# Tuning a nanobody against the helix and strand of Rof

The surface in question is a helix and a neighbouring strand on Rof, a transcriptional antiterminator from Hydrogenovibrio. Both mix charged side chains with hydrophobic ones.

Target sequence: MSISCHLYDQFEIAIMKHQQVKLSFHANKPDFVGHLKDLRTREGKEFVITESGDEICLDDVTDITVV

Starting nanobody (VHH): QVQLQESGGGLVQAGSSLRLACAATGSIFKIIGAGWYRQAPGKQRGMVAIITSSGRPYYADSVKGRFTISRDNAKNTVYLQMNSLKPEDTATYYCHALVATEEDSSYHYSLYWGQGTQVTVSS

Backbone model:
Amino acid sequence: MSISCHLYDQFEIAIMKHQQVKLSFHANKPDFVGHLKDLRTREGKEFVITESGDEICLDDVTDITVV
Amino acid sequence: QVQLQESGGGLVQAGSSLRLACAATGSIFKIIGAGWYRQAPGKQRGMVAIITSSGRPYYADSVKGRFTISRDNAKNTVYLQMNSLKPEDTATYYCHALVATEEDSSYHYSLYWGQGTQVTVSS
């Protein structure tokens, strides 16, 4: 599956370029719009950390776009 | 304590090549994504090149075909090969990297900047 590798690269770039992004999620969860600060791996799962400090598990994300 | 140290800058004539290196030192597990930014006097700092953890490079339009970013994960070092240099490439070049540090049973990833290395291209 190359889709998750593609999404991971987009997260890296968005963090490094300090881009505003929209994240879409599974199961009718509201979109996140904002900046991302860094990444974290914990117990084999990967998380993105928002500028406000919230953690979002990458398993929950279906799409990332620059806005 | 993670530090990024740039090297390889200098004064060269137009058409010349330079190779920049950025070494990450300290308590480091690995570099995730890394890149080079540059800033000329009176201008905003801008992206030059980024290389992701998967090894994919991304370039600013102004350097495509002339610059090549690469990485040596064993040495925690990122390189920028700059060919066919132009006077407009004159700037301070900054290393910028997302670096993983190990903490108990998890990894923390943080952004770091280097102190910069000067590249001056004379006509």

Numbering runs sequentially along each chain, without an antibody scheme. All structures and outcomes here are model predictions, and none has been tested experimentally. Each variant mutates the nanobody that is best so far, called the working design, and is compared with it.

## The binder's face toward the helix

Lys30Gly + Gly33Ala changes CDR1 of the starting design, which has no reliable pose from which to read contacts. What the pair produces is tighter predicted binding, and it becomes the working design. Ala33 rests against target Glu12 and Met16, while Gly30 makes no lasting contact. The added methyl may help seat the loop, but neither mutation is tested alone.

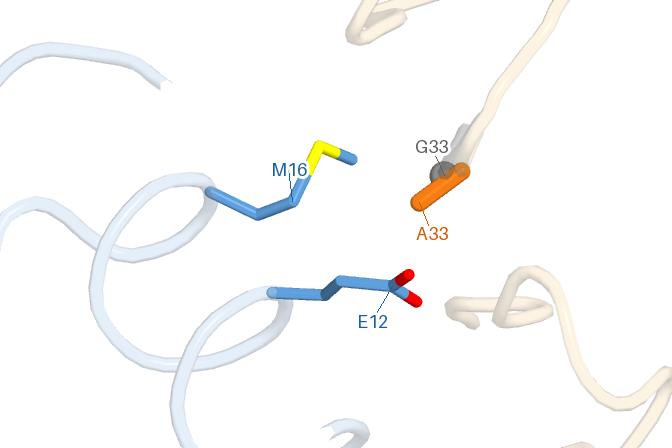
Gly33Ala beside target Glu12 and Met16, with the old side chain gray, the new one orange and target residues blue. Each close-up shows one of several predicted models, with close polar atoms joined by dashes; some don't hold up in repeat predictions, and the text doesn't count them.

Thr52Ala changes a CDR2 residue that hydrogen-bonds to target Asp9 and lies against Asp9 and Ile13. Its predicted binding is judged about equivalent, so Thr52 stays. Alanine keeps only the packing on Asp9, suggesting that this hydrogen bond is dispensable.

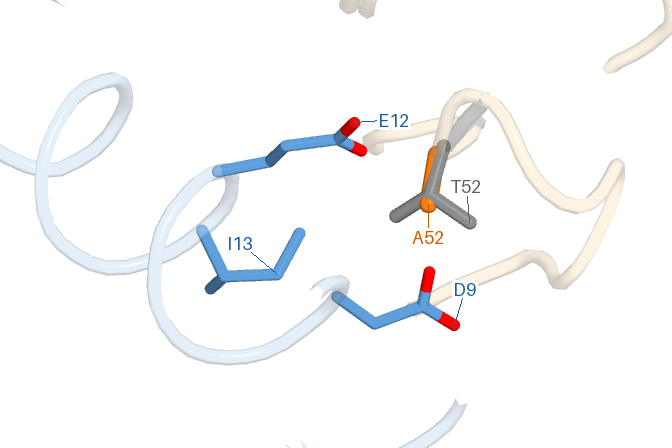
Thr52Ala with target Asp9, Glu12 and Ile13.

Ser54Tyr + Leu98Phe replaces a CDR2 serine hydrogen-bonded to target Asp9 and a CDR3 leucine that grazes target Ile15, Met16 and Leu39. The pair neither helps nor hurts modelled binding appreciably and is set aside. Tyr54 meets target Cys5 and Tyr8, and Phe98 meets target Glu12, Ile15, Met16 and Leu39. Losing the serine's bond and binder Ala33's packing may cancel those gains.

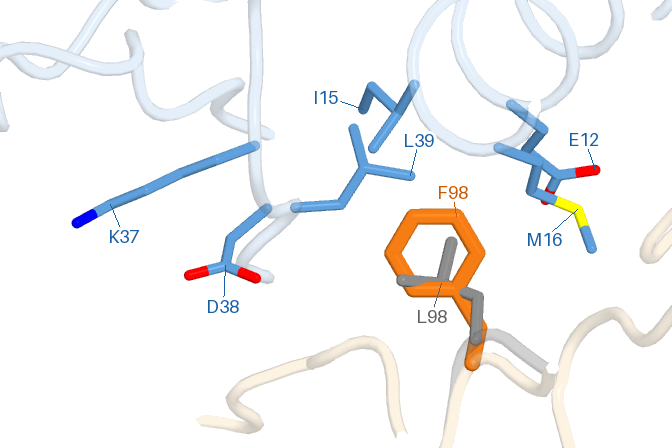
Leu98Phe among target Glu12, Ile15, Met16 and Leu39.

Ile50Tyr alters a CDR2 side chain lying against target Met16 and Lys17. The result is far weaker predicted binding, and Ile50 stays. No reliable pose emerges, plausibly because the ring is too large for the space isoleucine fills.

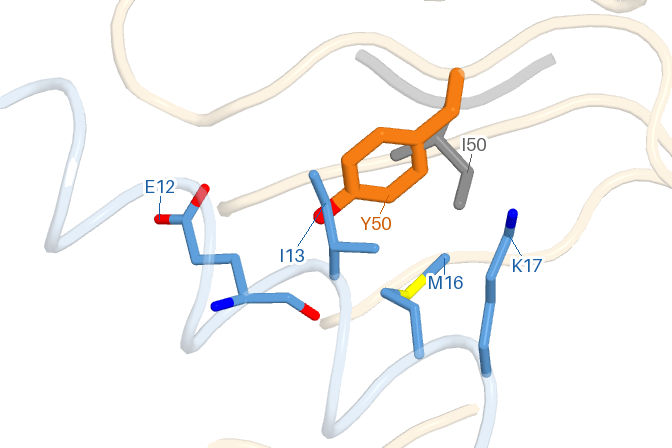
Ile50Tyr with target Glu12, Ile13, Met16 and Lys17.

## Contacts across helix and strand

Gly35Asp + Ser54Thr + Tyr107Phe spans all three loops. Gly35 brushes target Met16, Ser54 bonds to target Asp9, and Tyr107 both packs against target Thr41 and pairs with its backbone. Computed binding is judged far worse, and the variant is dropped. Without a dependable pose the cause is uncertain, though a charge beside methionine looks more disruptive than the two conservative changes.

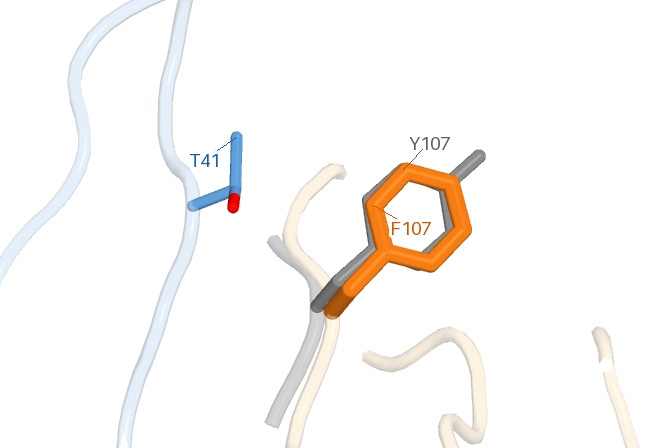
Tyr107Phe next to target Thr41.

In Thr52His + His108Trp + Ser110Asn, the old threonine contacts target Asp9 and Ile13. In CDR3, His108 hydrogen-bonds to target Asp38 and leans on target Arg40, while Ser110 just reaches Asp38. Together the mutations badly hurt predicted binding and are discarded. The complex has no convincing pose, and crowding from either larger ring could be responsible.

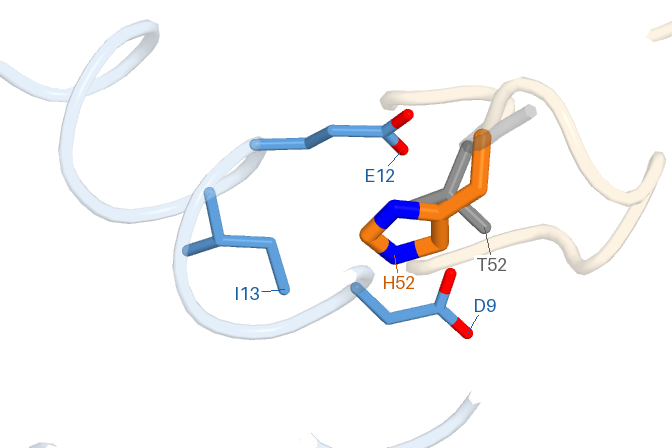
Thr52His with target Asp9, Glu12 and Ile13.

Ser110Asn alone changes just that marginal contact with target Asp38. What it produces is essentially unaltered predicted binding, so serine stays. Asparagine touches Asp38 just as lightly, which points toward Thr52His, His108Trp or the combination as the cause of the previous loss.

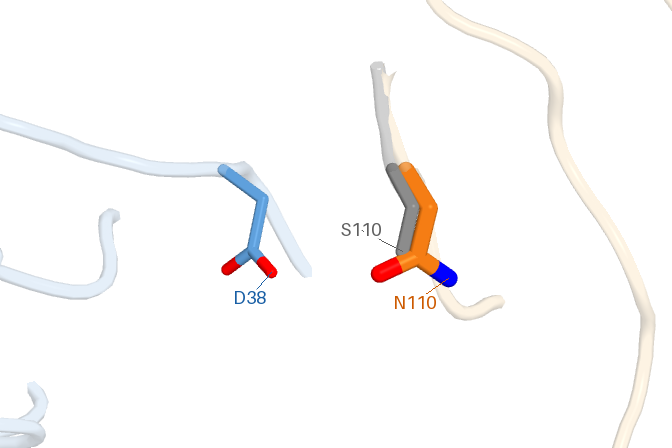
Ser110Asn beside target Asp38.

## CDR3 around target Met16 and Leu39

His96Trp enlarges a residue at the base of CDR3 that rests on target Met16. Its modelled binding is judged better, and it is carried forward. Trp96 keeps the packing and hydrogen-bonds to the Met16 backbone, while binder Arg56 gains a bond to target His6. The binder's framework Tyr37 loses its own bond to that backbone, and Ala33 loses its Met16 packing, so the benefit seems to be the net result of a rearrangement.

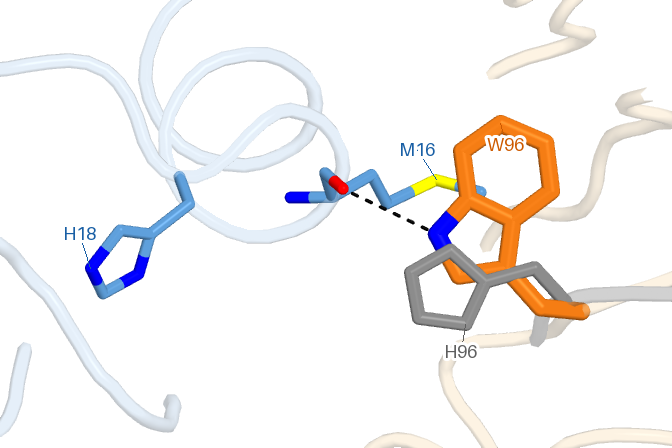
His96Trp with target Met16 and His18.

Leu98Met + Tyr109Arg + Leu111Gln changes three CDR3 contacts: Leu98 on target Glu12, Tyr109 packed and backbone-paired with target Leu39, and Leu111 on target Ile15 and Met16. The combination severely hurts predicted binding and is not kept. No trustworthy pose remains. Charged and polar groups probably suit this greasy patch poorly, although the mutations cannot be separated.

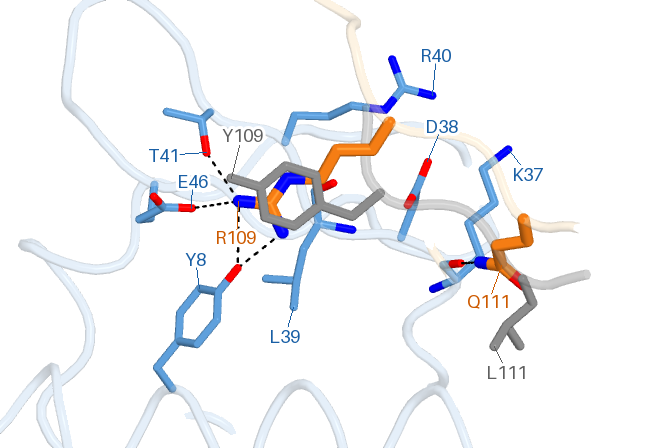
Tyr109Arg + Leu111Gln near target Tyr8 and the strand from Lys37 to Thr41.

Tyr109Ile changes only the residue paired with target Leu39. It produces tighter predicted binding and joins the working design. Ile109 preserves both backbone pairing and packing, and neighbouring binder Ser110 now hydrogen-bonds to target Asp38. Beta-branched residues favor extended backbones, so isoleucine may steady this stretch along the target strand.

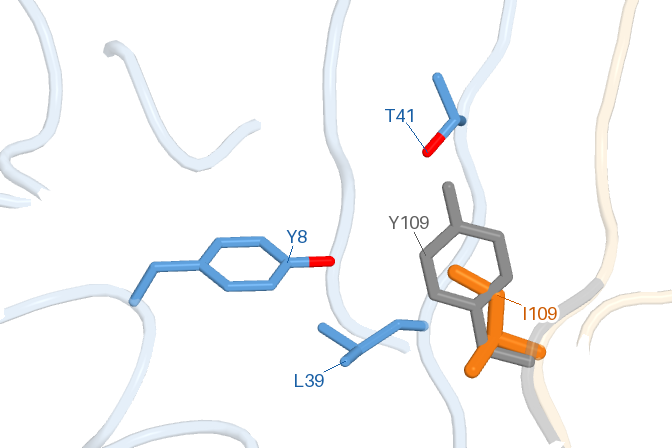
Tyr109Ile with target Tyr8, Leu39 and Thr41.

Leu98Tyr replaces a leucine now sitting against target Glu12 and Met16. Predicted binding is judged far worse, so Leu98 remains. The variant cannot be placed with confidence. Phenylalanine is tolerated here in an earlier background, alongside Ser54Tyr, so a buried hydroxyl or the changed surroundings may matter more than ring size alone.

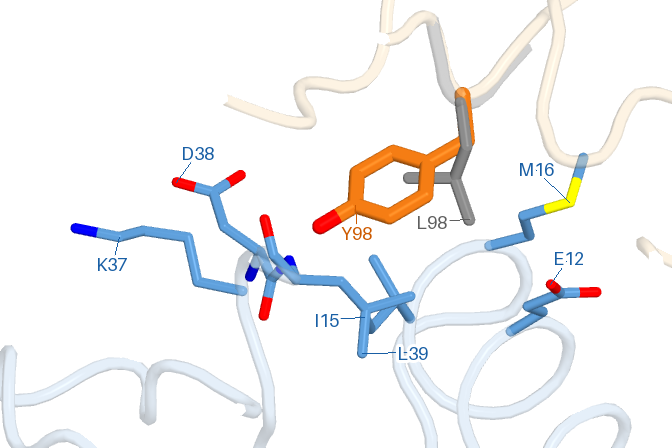
Leu98Tyr laid onto the earlier design's pose, near target Glu12, Ile15, Met16 and Leu39.

## CDR2 and CDR3 along the site

Arg56Thr + Tyr58Glu + Leu111Pro involves both loops. In CDR2, Arg56 hydrogen-bonds to target His6, and Tyr58 bonds to target Asp9 while covering target Ile13. Leu111 lies on target Ile15 and Met16. The set hurts computed binding and is left behind. Glu58 forms a salt bridge with target Lys17 and binder Tyr37 regains its Met16 bond, but Thr56 only grazes Asp9, and Pro111 only skims target Ile15, Lys37 and Asp38. The new bonds apparently do not repay the lost contacts.

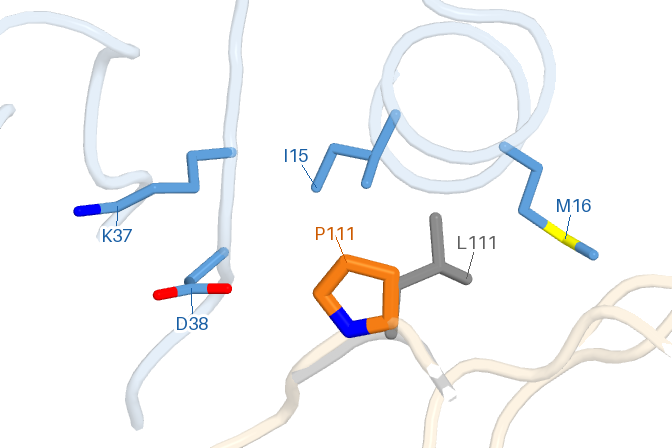
Leu111Pro with target Ile15, Met16, Lys37 and Asp38.

Arg56Thr + Trp96His + Leu111Pro repeats two of those mutations, leaves Tyr58 alone and reverts the tryptophan that packs and bonds at target Met16. What this produces is tighter predicted binding, and all three are carried forward. His96 keeps both Met16 interactions, binder Tyr37 bonds to that backbone again, and Pro111 rests on target Ile15, while Thr56 hardly reaches target Asp9. The contrast with the preceding variant could come from keeping Tyr58, restoring His96, or both.

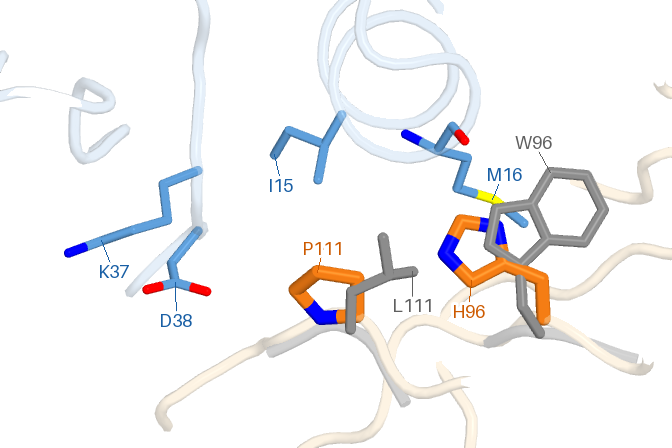
Leu111Pro + Trp96His with target Ile15, Met16, Lys37 and Asp38.

Ile109Trp replaces the isoleucine that packs and pairs with target Leu39. Its modelled binding is judged worse, and Ile109 stays. Trp109 keeps both interactions, but other contacts shift. Binder Ile32, Ala33 and Leu98 gain packing on target Tyr8, Met16 and Ile15 respectively, while binder Leu98, His108 and Pro111 lose it on target Glu12, Arg40 and Ile15. As with tyrosine, a large ring seems to fit less well than a compact, branched side chain.

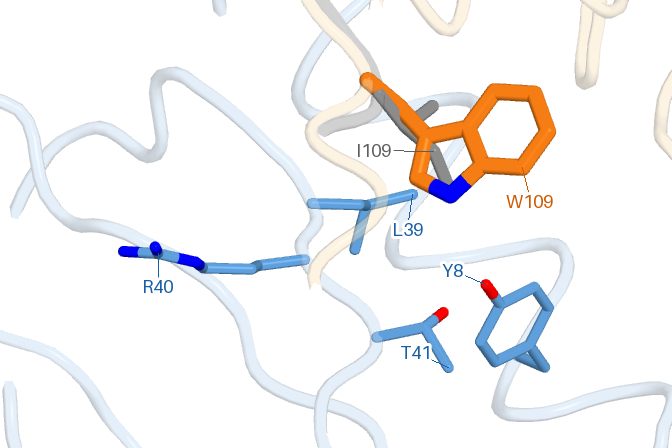
Ile109Trp with target Tyr8, Leu39, Arg40 and Thr41.

His96Pro + Ser110Tyr changes two hydrogen-bonding residues, one partnered with the target's Met16 backbone and the other with its Asp38. The pair greatly hurts predicted binding and is dropped. Pro96 still touches Met16 but cannot donate a hydrogen bond, and Tyr110 finds no steady partner. Either lost bond could matter, as could backbone strain from proline.

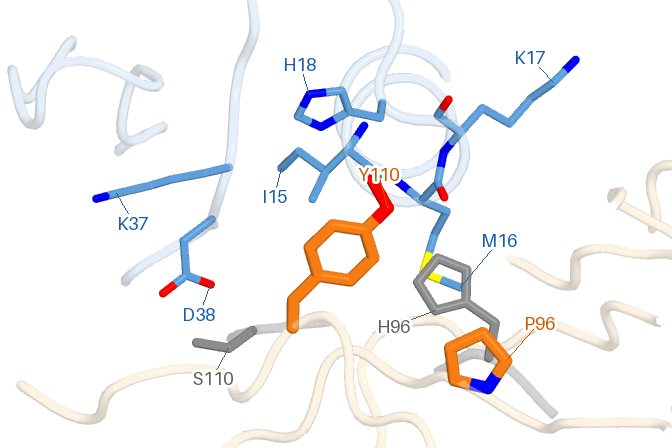
His96Pro + Ser110Tyr near target Ile15 to His18, Lys37 and Asp38.

## The acidic side of the helix

Ile32Asn changes a CDR1 residue that only brushes target Glu12. It produces tighter predicted binding and enters the working design. Asn32 hydrogen-bonds to target Tyr8 and Glu12. Binder Ala33 adds a backbone bond to Glu12 and packing on target Met16, and binder Ile50 reaches target Ile13, although Pro111 loses its packing on target Ile15. An amide can satisfy a carboxylate and a hydroxyl as isoleucine cannot, which probably draws the loop onto the helix.

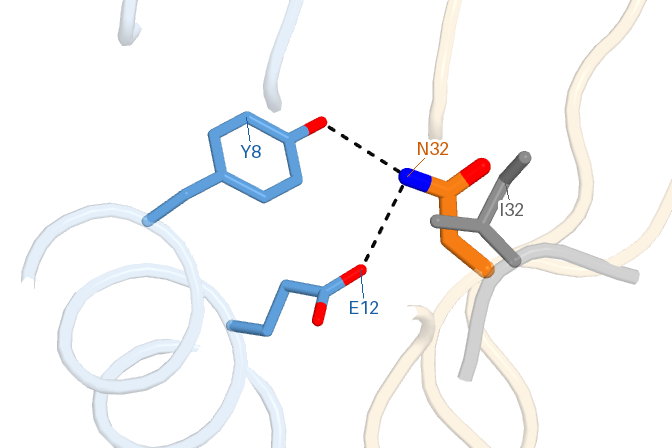
Ile32Asn with target Tyr8 and Glu12.

Thr52Lys + Ser53Ala replaces the CDR2 threonine on target Asp9 and Ile13, plus a serine that bonds to target Glu12 through both backbone and side chain. Computed binding is judged far worse, and neither mutation is kept. Lys52 forms a salt bridge with Asp9, but Ala53 has no stable contact. The binder also loses hydrogen bonds from Asn32 to target Tyr8, Ala33 to Glu12 and Ser54 to Asp9, though Pro111 regains target Ile15. A charge pair appears to be a poor trade for this polar network.

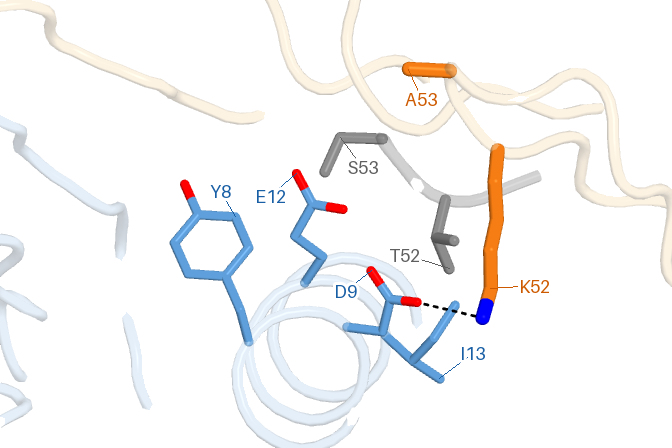
Thr52Lys + Ser53Ala with target Tyr8, Asp9, Glu12 and Ile13.

## The whole interface

The best design overall is Lys30Gly + Ile32Asn + Gly33Ala + Arg56Thr + Tyr109Ile + Leu111Pro, with position 96 back at histidine. It has a confidently modelled interface and is predicted to bind far better than the start.

Final sequence: QVQLQESGGGLVQAGSSLRLACAATGSIFGINAAGWYRQAPGKQRGMVAIITSSGTPYYADSVKGRFTISRDNAKNTVYLQMNSLKPEDTATYYCHALVATEEDSSYHISPYWGQGTQVTVSS

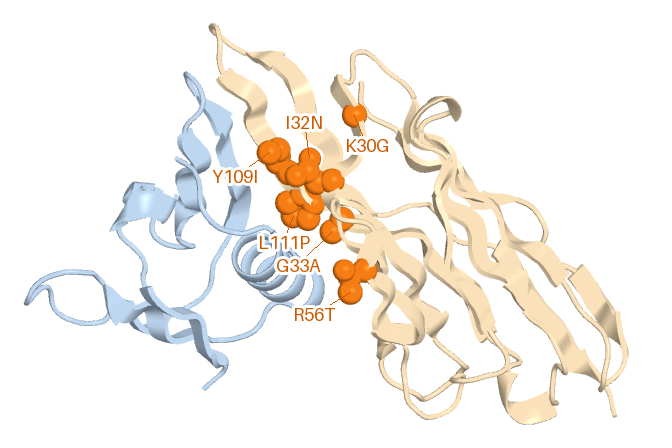
The final complex, with the target pale blue, the binder pale orange and side chains that differ from the start as orange spheres.

Against the target's Tyr8, Asp9 and Glu12, the predictions favor small, neutral hydrogen-bonding residues. Binder Asn32, Ser53 and the Ala33 backbone engage Glu12, with Asn32 also reaching Tyr8. Binder Thr52, Ser54 and Thr56 bond to Asp9 in the final model, although alanine is tolerated at 52.

Over the target's Ile13, Ile15 and Met16, they favor modest aliphatic side chains at binder Ala33, Ile50 and Leu98. Binder Tyr58 covers Ile13, His96 rests on Met16, and Tyr37 bonds to the Met16 backbone.

Along the strand, they favor an extended CDR3. Binder Tyr107 and the beta-branched Ile109 pair with the backbones of target Thr41 and Leu39, while binder Ser110 bonds to target Asp38, and binder Ser106 and His108 lie against target Arg42 and Arg40.

The predictions argue most directly against tyrosine at binder positions 50 and 98 and large aromatics at 109. With less certainty, because the mutations come in groups, they also discourage proline at 96, charges beside the hydrophobic patch, and salt bridges gained at the expense of existing hydrogen bonds and packing.